# Fitting an antibody Fv to ribosomal protein uS9

The surface this antibody covers is largely helical and polar, mixing acidic, basic and amide side chains with a few hydrophobic ones and extending onto nearby loops. It belongs to the target, small ribosomal subunit protein uS9 of Mycoplasmoides gallisepticum.

Target sequence: MAVVTFKGLGRRKSSTALVKLTPGSGKLVINNRKAEDYFPNKIVIQDMRQPLEVTKTASIYDINVVVNGGGFTGQAGAIRLGIARALVNMNPELKKQLKQHKLVTRDARVKERKKFGLYGARRAPQFTKR

Starting design: VH: EVQLVQSGAEVKKPGSSVKVSCKASGYTILDYYTSWVRQAPGQGLEWMGEILLRYNLIYYAQKFQGRVTITADESTSTAYMELSSLRSEDTAVYYCARGDPILGVFDYWGQGTLVTVSS VL: NFMLTQPHSVSESPGKTVTISCTRSSGSIGSTPLQWYQQRPGSAPTTVIYRGSERPSGVPDRFSGSIDSSSNSASLTISGLKTEDEADYYCQSLDTNLKSYVFGGGTKLTVL

Co-folded model of the target and the binder:
Amino acid sequence: MAVVTFKGLGRRKSSTALVKLTPGSGKLVINNRKAEDYFPNKIVIQDMRQPLEVTKTASIYDINVVVNGGGFTGQAGAIRLGIARALVNMNPELKKQLKQHKLVTRDARVKERKKFGLYGARRAPQFTKR
Amino acid sequence: EVQLVQSGAEVKKPGSSVKVSCKASGYTILDYYTSWVRQAPGQGLEWMGEILLRYNLIYYAQKFQGRVTITADESTSTAYMELSSLRSEDTAVYYCARGDPILGVFDYWGQGTLVTVSS
Amino acid sequence: NFMLTQPHSVSESPGKTVTISCTRSSGSIGSTPLQWYQQRPGSAPTTVIYRGSERPSGVPDRFSGSIDSSSNSASLTISGLKTEDEADYYCQSLDTNLKSYVFGGGTKLTVL
């Protein structure tokens, strides 16, 4: 039987973190290791958990993270954003609260196309037949 | 050797305010909730509110909203609870307690501060 | 939003077993951690059970906690009762909607 999960993707510099929240007891696992074993600095762990404290949900979810790239500072930032986005996916009403603490950001990669008249339609790549 | 030590007993008149202190040692108050719980004579425990100083998160029980102010000072390792517009029914022992943000439990308690409100 | 209801008092003889119930009025009791505190006369409370069934270091294993989702209740069970177990017992949980803690009304345990 599948457990209900909520996912969030966070990026910071060259780091990418995929975060999964499941009902649980507050356990934080990063790349199959306890958070305390993965990050030696407890303050970093506290900072990445901030979205859970702001929403007062730290005691009711287990957090599973797959993170890659960058250094520990970038990874910690990516994880924090991933947690915040997973919480918003779980309950969109939390977005306001998380934004007030600057824990979620709008995706700056807005796909913007030129809009001039009726032209500008995207074309499929052309391949030379061989 | 986590320890919470509260200020001494107080006698107050109706309409006044009281400010109870809670000095923490053996841990940093920045990273744990400090909760305030009161107990009227012969009655049960009643949660009043809490602060998590690192993120400036302050929560109050609805019953006390507008009368209670909870603050903390990291440099002195001390939390404060101020209750205004005191009434006779505010006579109680006031406890501070350390709240673990992950476990959701109050794992260490101060000794309590008796506040008596009488004319 | 919810209340935690406990019996006002229970009593039992030394060496016997007592169970103290804590019933949640709305929403699932299993949705947030549930704690039990012991308070002896004139003293601050101390934790005897957290997260429904876990014992802090120093709490005897004759103290146990359980959750029954069918009756929406928690139980504190104390076996091998000793006179020193005579105290008030409170359950406690978090209301995530109000971001507030809720205590049960308390149960006076008398050991006769």
């Amino acid at each position: 039987m599948a457990v209900v999960t909520f996912k969030g993707l966070g990026r910071r510099k060259s780091s990418t973190a995929l975060v999964k929240l499941t009902p649980g007891s507050g356990k934080l696992v990063i790349n199959n290791r306890k958070a305390e074993d993965y990050f030696p600095n407890k303050i970093v762990i506290q900072d990445m958990r901030q979205p859970l404290e702001v929403t007062k949900t730290a005691s009711i979810y287990d957090i599973n993270v797959v993170v890659n790239g960058g250094g520990f500072t970038g990874q910690a930032g990516a994880i924090r954003l991933g947690i915040a986005r997973a919480l918003v996916n779980m309950n969109p009403e939390l977005k306001k609260q998380l934004k007030q603490h600057k824990l979620v950001t709008r995706d700056a990669r807005v796909k913007e196309r030129k809009k001039f008249g009726l032209y500008g339609a995207r074309r499929a790549p052309q391949f030379t037949k061989r | 050797e986590v320890q919470l030590v509260q200020s001494g007993a107080e006698v107050k008149k109706p309409g006044s305010s009281v400010k109870v202190s809670c000095k923490a040692s053996g841990y940093t108050i920045l990273d744990y909730y400090t909760s305030w719980v009161r107990q009227a004579p012969g009655q049960g425990l009643e949660w009043m509110g809490e602060i998590l100083l690192r993120y400036n998160l302050i929560y109050y029980a609805q019953k006390f909203q507008g009368r209670v102010t909870i603050t903390a000072d990291e440099s002195t390792s001390t939390a404060y609870m101020e209750l205004s517009s005191l009434r006779s029914e505010d006579t109680a022992v006031y406890y501070c307690a350390r709240g673990d943000p992950i476990l959701g439990v109050f794992d260490y308690w101060g000794q309590g501060t008796l506040v008596t409100v009488s004319s | 939003n919810f209340m935690l209801t406990q019996p006002h008092s229970v009593s039992e003889s030394p060496g016997k077993t007592v169970t103290i119930s804590c019933t949640r009025s709305s929403g699932s009791i299993g949705s947030t951690p549930l704690q039990w505190y012991q308070q002896r006369p004139g003293s601050a409370p101390t934790t005897v059970i957290y997260r429904g069934s876990e014992r802090p270091s120093g709490v005897p294993d004759r103290f146990s906690g359980s959750i029954d989702s069918s009756s929406n209740s928690a139980s504190l069970t104390i076996s091998g009762l000793k006179t020193e177990d005579e105290a008030d017992y409170y359950c406690q949980s978090l209301d995530t909607n109000l971001k507030s803690y809720v205590f049960g009304g308390g149960t006076k345990l008398t050991v006769l």

All structures here, and all verdicts on binding, come from computation rather than measurement. Binder residues are marked HC (heavy chain) or LC (light chain), and unmarked residues are the target's. Numbering is sequential along each chain. Each variant is built on, and compared with, the working design, meaning the best so far.

## Variant 1: HC Y59Q + LC K99Q

HC Tyr59 hydrogen-bonds to the Val54 backbone, LC Lys99 bonds to Gln97, and both lie against Lys56. Can glutamines replace them?

Prediction: The pair is strongly disfavored by the calculation, and no reliable pose emerges. Disturbing two neighbors of Lys56 at once may be the cause.

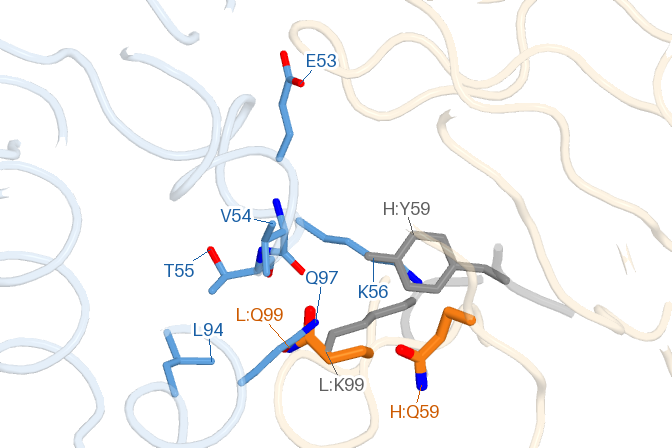
HC Y59Q + LC K99Q, with old side chains gray, new ones orange, and target residues including Val54, Lys56 and Gln97 blue. Throughout, dashed lines are the polar contacts of just the one model drawn; the text follows the consensus of the predictions, so the two can differ.

## Variant 2: LC Y101W

LC Tyr101, in CDR-L3, also rests against Lys56. What does a larger ring do?

Prediction: This variant is expected to be a weaker binder. Its placement is uncertain, but the indole may be too bulky here.

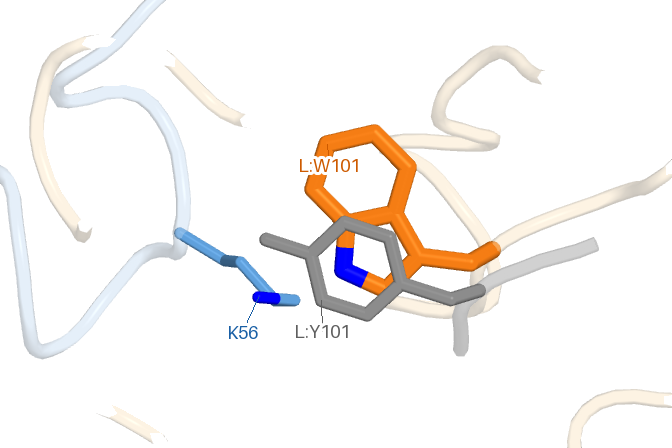
LC Y101W beside Lys56.

## Variant 3: HC L103Q + LC Y101D

HC Leu103 grazes Ser59, while LC Tyr101 meets Lys56. How do an amide and an acid fare?

Prediction: Together they are predicted to impair binding, leaving no dependable pose. Aspartate could pair with lysine, but that may not repay the loss of two larger side chains.

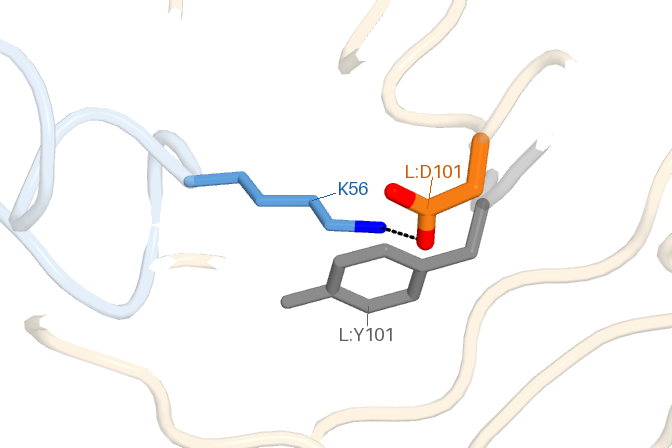
LC Y101D beside Lys56.

## Variant 4: LC R51T

LC Arg51, in CDR-L2, hydrogen-bonds to the Ser25 backbone. Does shortening it matter?

Prediction: Computed binding is essentially unchanged, and the mutation is not kept. Threonine makes no lasting target contact, so the bond seems dispensable, or offset by new contacts elsewhere.

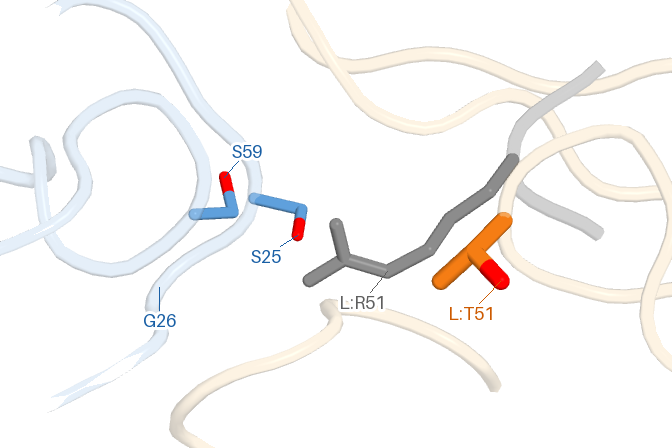
LC R51T with Ser25, Gly26 and Ser59.

## Variant 5: HC Y33W + HC Y59E

HC Tyr33 hydrogen-bonds to Glu53, and HC Tyr59 to the Val54 backbone. Can tryptophan and glutamate stand in?

Prediction: A much weaker binder is expected, with no trustworthy pose. Both hydroxyls disappear, and the added acid may repel Glu53.

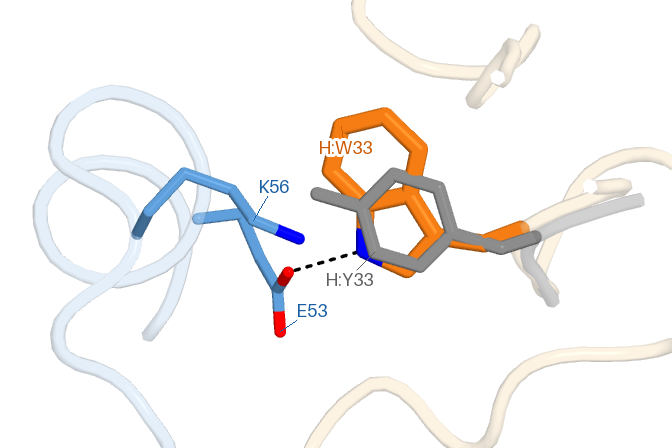
HC Y33W with Glu53 and Lys56.

## Variant 6: HC L52F + HC Y55F

In CDR-H2, HC Leu52 touches Glu53, while HC Tyr55 lies on Gln50 and Glu53 and bonds to the Gln46 backbone. What if both become phenylalanine?

Prediction: The calculation favors the pair, and both enter the working design. HC Phe55 stays on Gln50 and Glu53, HC Phe52 only brushes Glu53, and HC Leu57 reaches His101. Nonpolar rings may suit the carbon stems of this helix's side chains, though neither mutation is tested alone here.

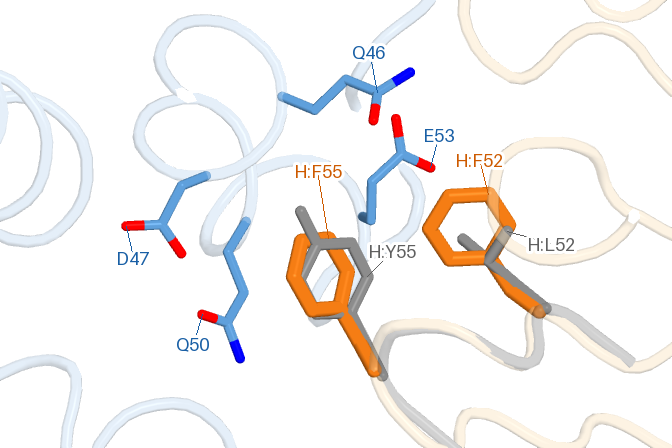
HC L52F + HC Y55F with Gln46, Asp47, Gln50 and Glu53.

## Variant 7: HC D31F + HC P101I

HC Asp31 contacts Gln46, and HC Pro101 skims Glu53, Ala58 and Ser59. What follows from larger hydrophobic residues?

Prediction: They are predicted to impair binding. HC Phe31 reaches Ile43 and HC Ile101 meets Gln46 and Glu53, but HC Ile102 leaves Arg49. Removing proline may reshape CDR-H3.

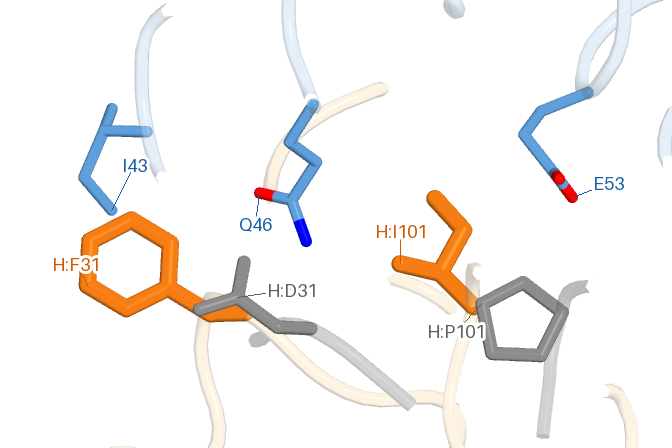
HC D31F + HC P101I with Ile43, Gln46 and Glu53.

## Variant 8: HC I102W + LC Y101F

HC Ile102 sits against Gly26 and Arg49, and LC Tyr101 now hydrogen-bonds to Lys56. How do tryptophan and phenylalanine compare?

Prediction: This variant is disfavored by the calculation. Tryptophan spans Glu36, Ile45 and Arg49, while phenylalanine scarcely reaches Lys56. Either the added bulk or the lost hydroxyl could be responsible.

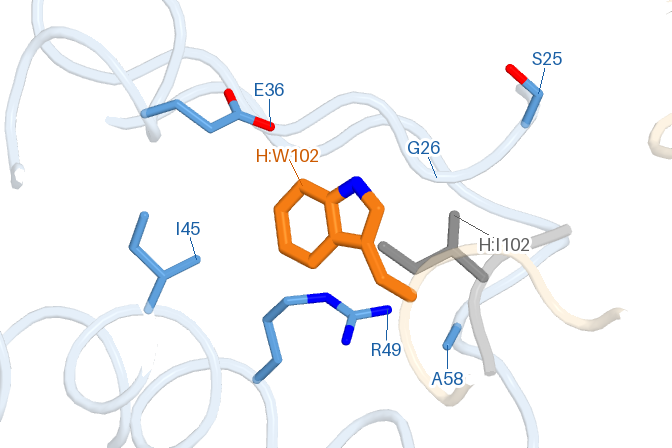
HC I102W with Gly26, Glu36, Ile45 and Arg49.

## Variant 9: HC F52M + HC I102H

HC Phe52 lightly touches Glu53, and HC Ile102 contacts Gly26 and Arg49. What do methionine and histidine offer?

Prediction: The result is expected to be a weaker binder. Histidine hydrogen-bonds to Arg49 but loses Gly26, and methionine finds no stable partner. The new bond apparently cannot offset the lost packing.

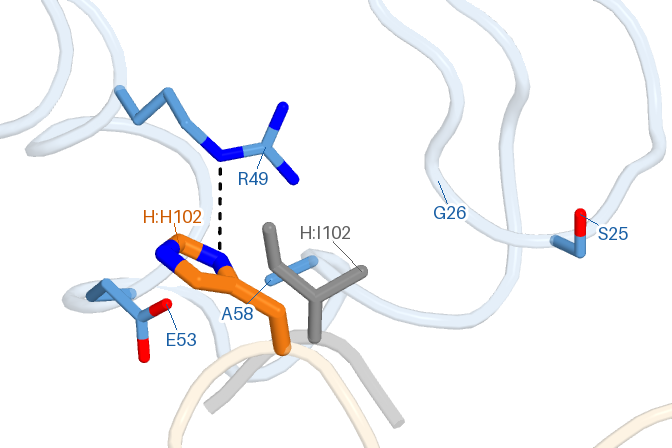
HC I102H with Gly26, Arg49 and Glu53.

## Variant 10: HC L53R

HC Leu53, in CDR-H2, has no persistent target contact. Does a positive charge here register?

Prediction: The calculation is indifferent, and leucine stays. Arginine also makes no steady contact, which probably explains the tolerance.

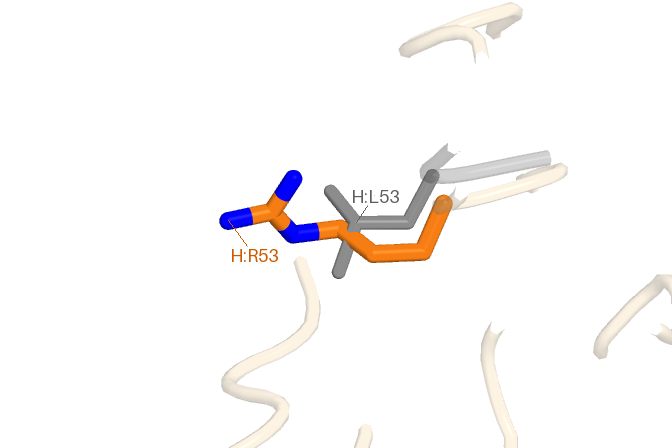
HC L53R, with no target residue near enough to draw.

## Variant 11: HC D31T

HC Asp31, in CDR-H1, leans on Gln46. What happens with a small, neutral threonine?

Prediction: It is predicted to improve binding and is carried forward. Threonine keeps the contact and bonds to Gln46 through its own backbone, while HC Arg54 gains a salt bridge with Asp47. Removing a negative charge may ease that pairing.

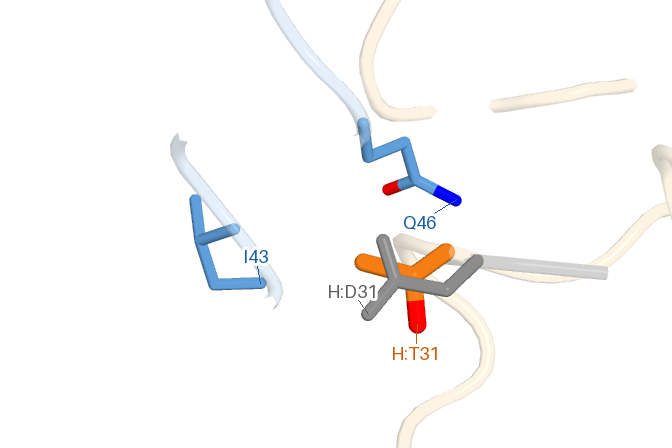
HC D31T with Ile43 and Gln46.

## Variant 12: HC F55Y

HC Phe55 now covers Gln46, Asp47, Gln50 and Glu53. What does restoring the hydroxyl do?

Prediction: Tyrosine is disfavored by the calculation. It hydrogen-bonds to Asp47 and the Gln46 backbone, but LC bonds to Gln97 and Lys56 vanish. Accommodating the hydroxyl may shift the Fv, or cost more in lost hydration than it returns.

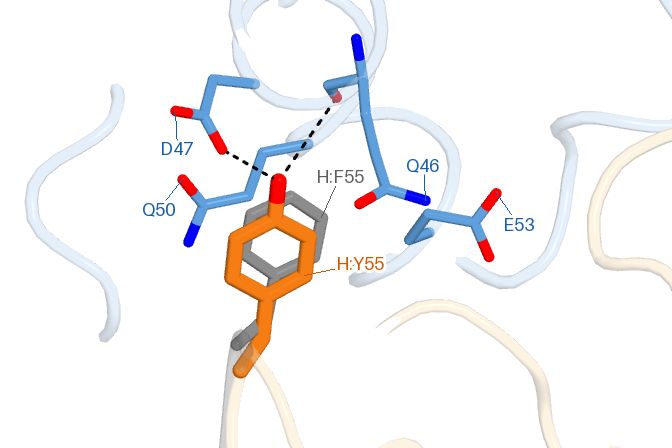
HC F55Y with Gln46, Asp47, Gln50 and Glu53.

## Variant 13: HC R54Y + LC R51S

HC Arg54 pairs with Asp47, and LC Arg51 touches Ser25. Can uncharged residues serve?

Prediction: A weaker binder is expected. Tyrosine hydrogen-bonds to Asp47, serine hardly reaches Ser25, and HC Thr31 loses Gln46. Since shortening LC Arg51 is tolerated in variant 4, the lost salt bridge is the likelier cause.

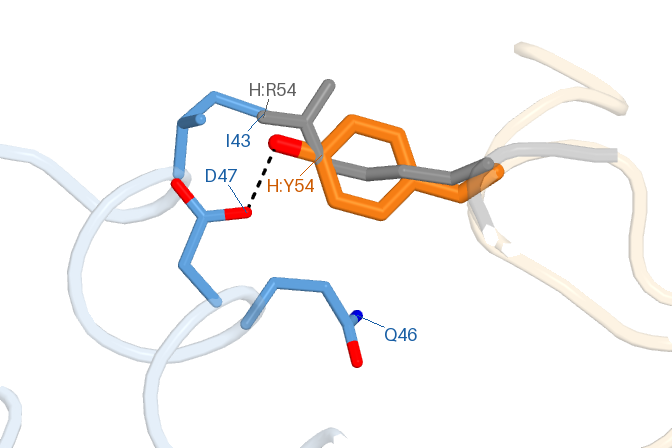
HC R54Y with Ile43, Gln46 and Asp47.

## Variant 14: HC E50W + HC F55L

HC Glu50 forms a salt bridge with Lys56, and HC Phe55 lies along the helix from Gln46 to Glu53. How do tryptophan and leucine fare?

Prediction: They are predicted to impair binding severely, and the pose is unresolved. Losing the charge pair, the flat ring or both could explain it.

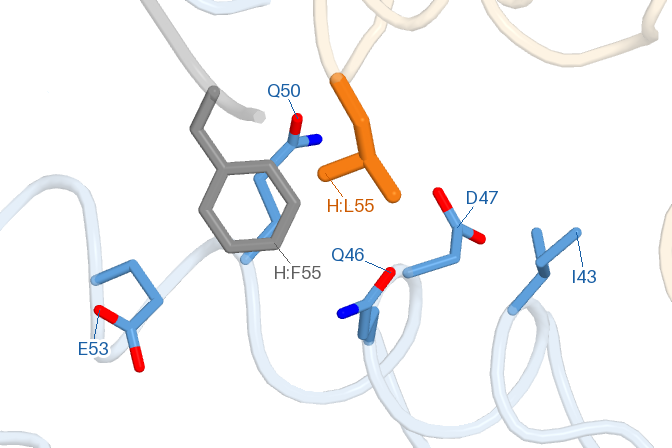
HC F55L with Ile43, Gln46, Asp47, Gln50 and Glu53.

## Variant 15: HC F52N + HC F55Y

HC Phe52 and HC Phe55 both now touch Gln46. What if this patch becomes more polar?

Prediction: The calculation heavily disfavors the change and settles on no clear pose. The drop exceeds that for HC F55Y alone, suggesting that asparagine adds a cost, perhaps through lost packing.

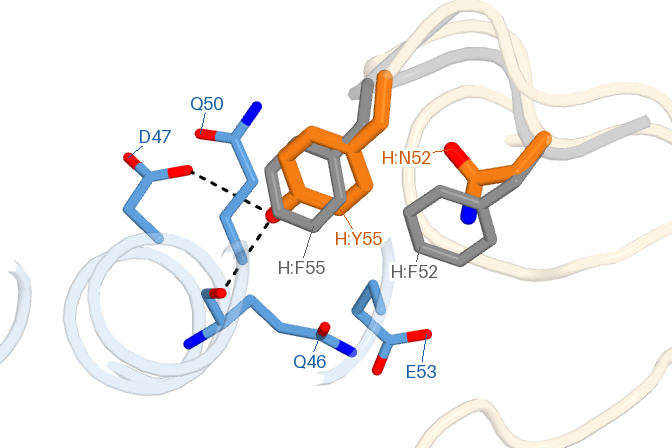
HC F52N + HC F55Y with Gln46, Asp47, Gln50 and Glu53.

## Variant 16: HC F55L + LC T32L

HC Phe55 covers the helix around Gln50, and LC Thr32, in CDR-L1, meets Ile60. Does leucine fit both sites?

Prediction: This is expected to be a far weaker binder, with no reliable geometry. It shares HC F55L with variant 14, which casts suspicion on losing the ring without isolating that change.

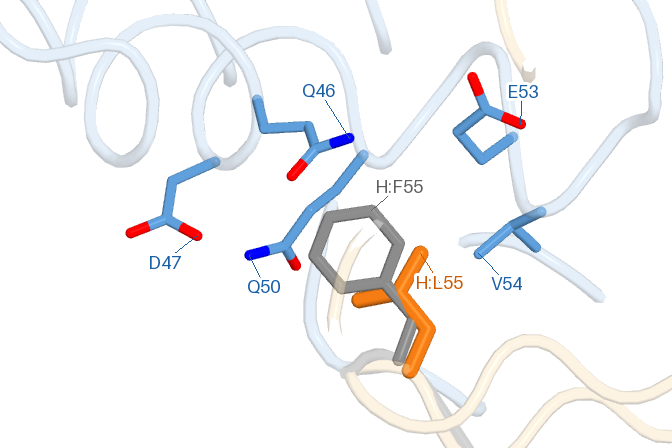
HC F55L with Gln46, Asp47, Gln50, Glu53 and Val54.

## Variant 17: HC T31D + HC G104Q

HC Thr31 engages Gln46, while HC Gly104 makes no regular target contact. What do aspartate and glutamine bring?

Prediction: The pair is predicted to impair binding greatly, and its contacts cannot be assigned. Aspartate reverses an earlier gain, and glutamine may crowd CDR-H3.

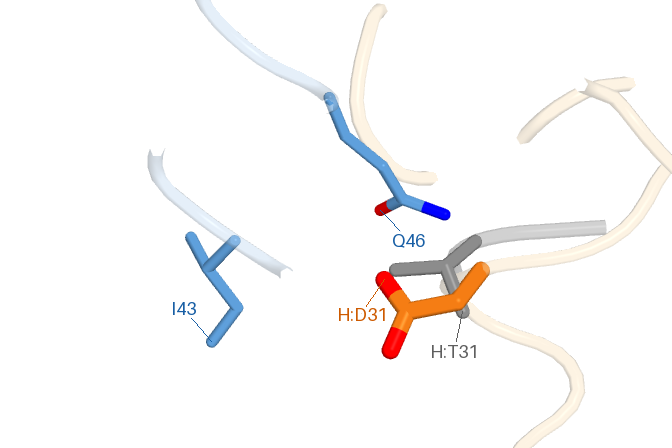
HC T31D with Ile43 and Gln46.

## Variant 18: HC T28N

HC Thr28, in CDR-H1, has no consistent target partner. Does asparagine change anything?

Prediction: Expected binding stays about level, so threonine remains. Asparagine likewise finds no partner, probably because the position is peripheral.

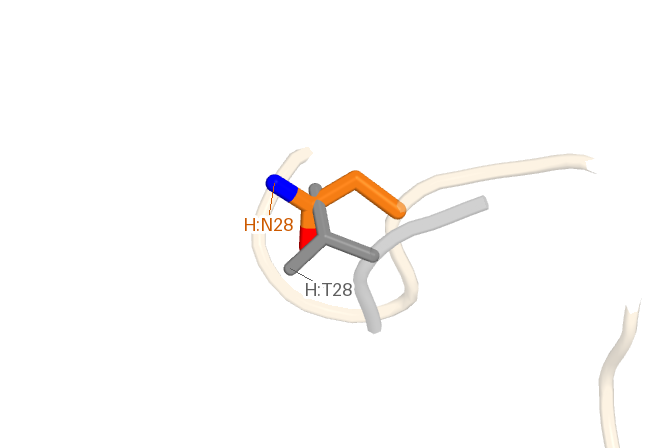
HC T28N, with no target residue close enough to show.

## Variant 19: HC L53R + LC T96I

HC Leu53 lacks a steady target contact, and LC Thr96, in CDR-L3, grazes Lys56 and Ile60. What do arginine and isoleucine do together?

Prediction: The variant is expected to be a stronger binder and becomes the working design. LC Ile96 settles against Ile60 as LC Thr32 leaves it, and HC Arg53 stays unengaged. Because HC L53R alone is neutral in an earlier design, the hydrophobic contact is the likelier source of the gain.

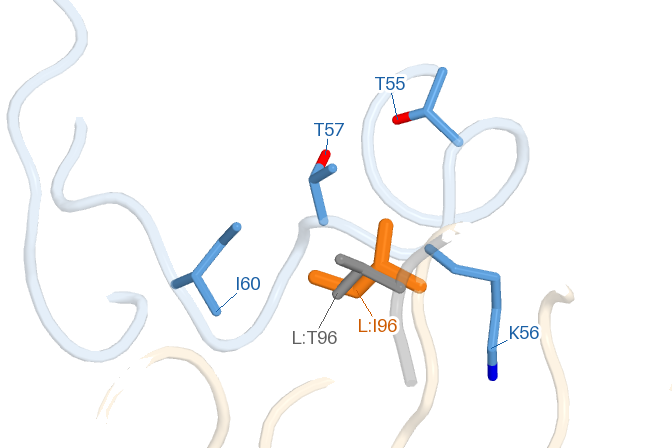
LC T96I with Thr55, Lys56, Thr57 and Ile60.

## What this target wants

The best design is variant 19, carrying HC D31T + L52F + L53R + Y55F and LC T96I. It is expected to be a much stronger binder than the starting design.

Final design: VH: EVQLVQSGAEVKKPGSSVKVSCKASGYTILTYYTSWVRQAPGQGLEWMGEIFRRFNLIYYAQKFQGRVTITADESTSTAYMELSSLRSEDTAVYYCARGDPILGVFDYWGQGTLVTVSS VL: NFMLTQPHSVSESPGKTVTISCTRSSGSIGSTPLQWYQQRPGSAPTTVIYRGSERPSGVPDRFSGSIDSSSNSASLTISGLKTEDEADYYCQSLDINLKSYVFGGGTKLTVL

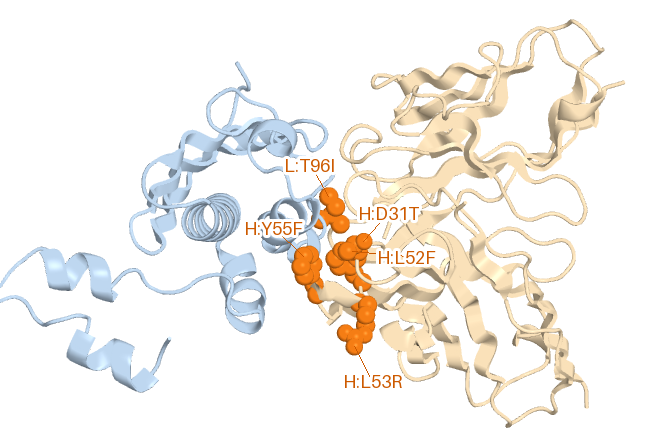
The final complex, with the target pale blue, the binder pale orange and side chains that differ from the start as orange spheres.

Along the helix from Gln46 to Glu53, the predictions favor nonpolar aromatic rings, most clearly HC Phe55 and probably HC Phe52. Around them they favor small, neutral HC Thr31 at Gln46 and positive HC Arg54 at Asp47, while retaining the HC Tyr33 hydroxyl at Glu53 and aliphatic HC Ile102 at Arg49.

In the following loop, the favored designs give Lys56 an acidic partner, HC Glu50, and surround it with HC Tyr59, LC Leu94 and LC Lys99, keeping LC Tyr101 nearby. Ile60 appears to prefer a hydrophobic neighbor such as LC Ile96.

The predictions argue against replacing HC Phe55 or disturbing the residues around Lys56, though much of that evidence comes from paired mutations. HC positions 28 and 53 and LC position 51 tolerate the mutations tried. Even on this polar surface, a new hydrogen bond does not by itself mean stronger predicted binding.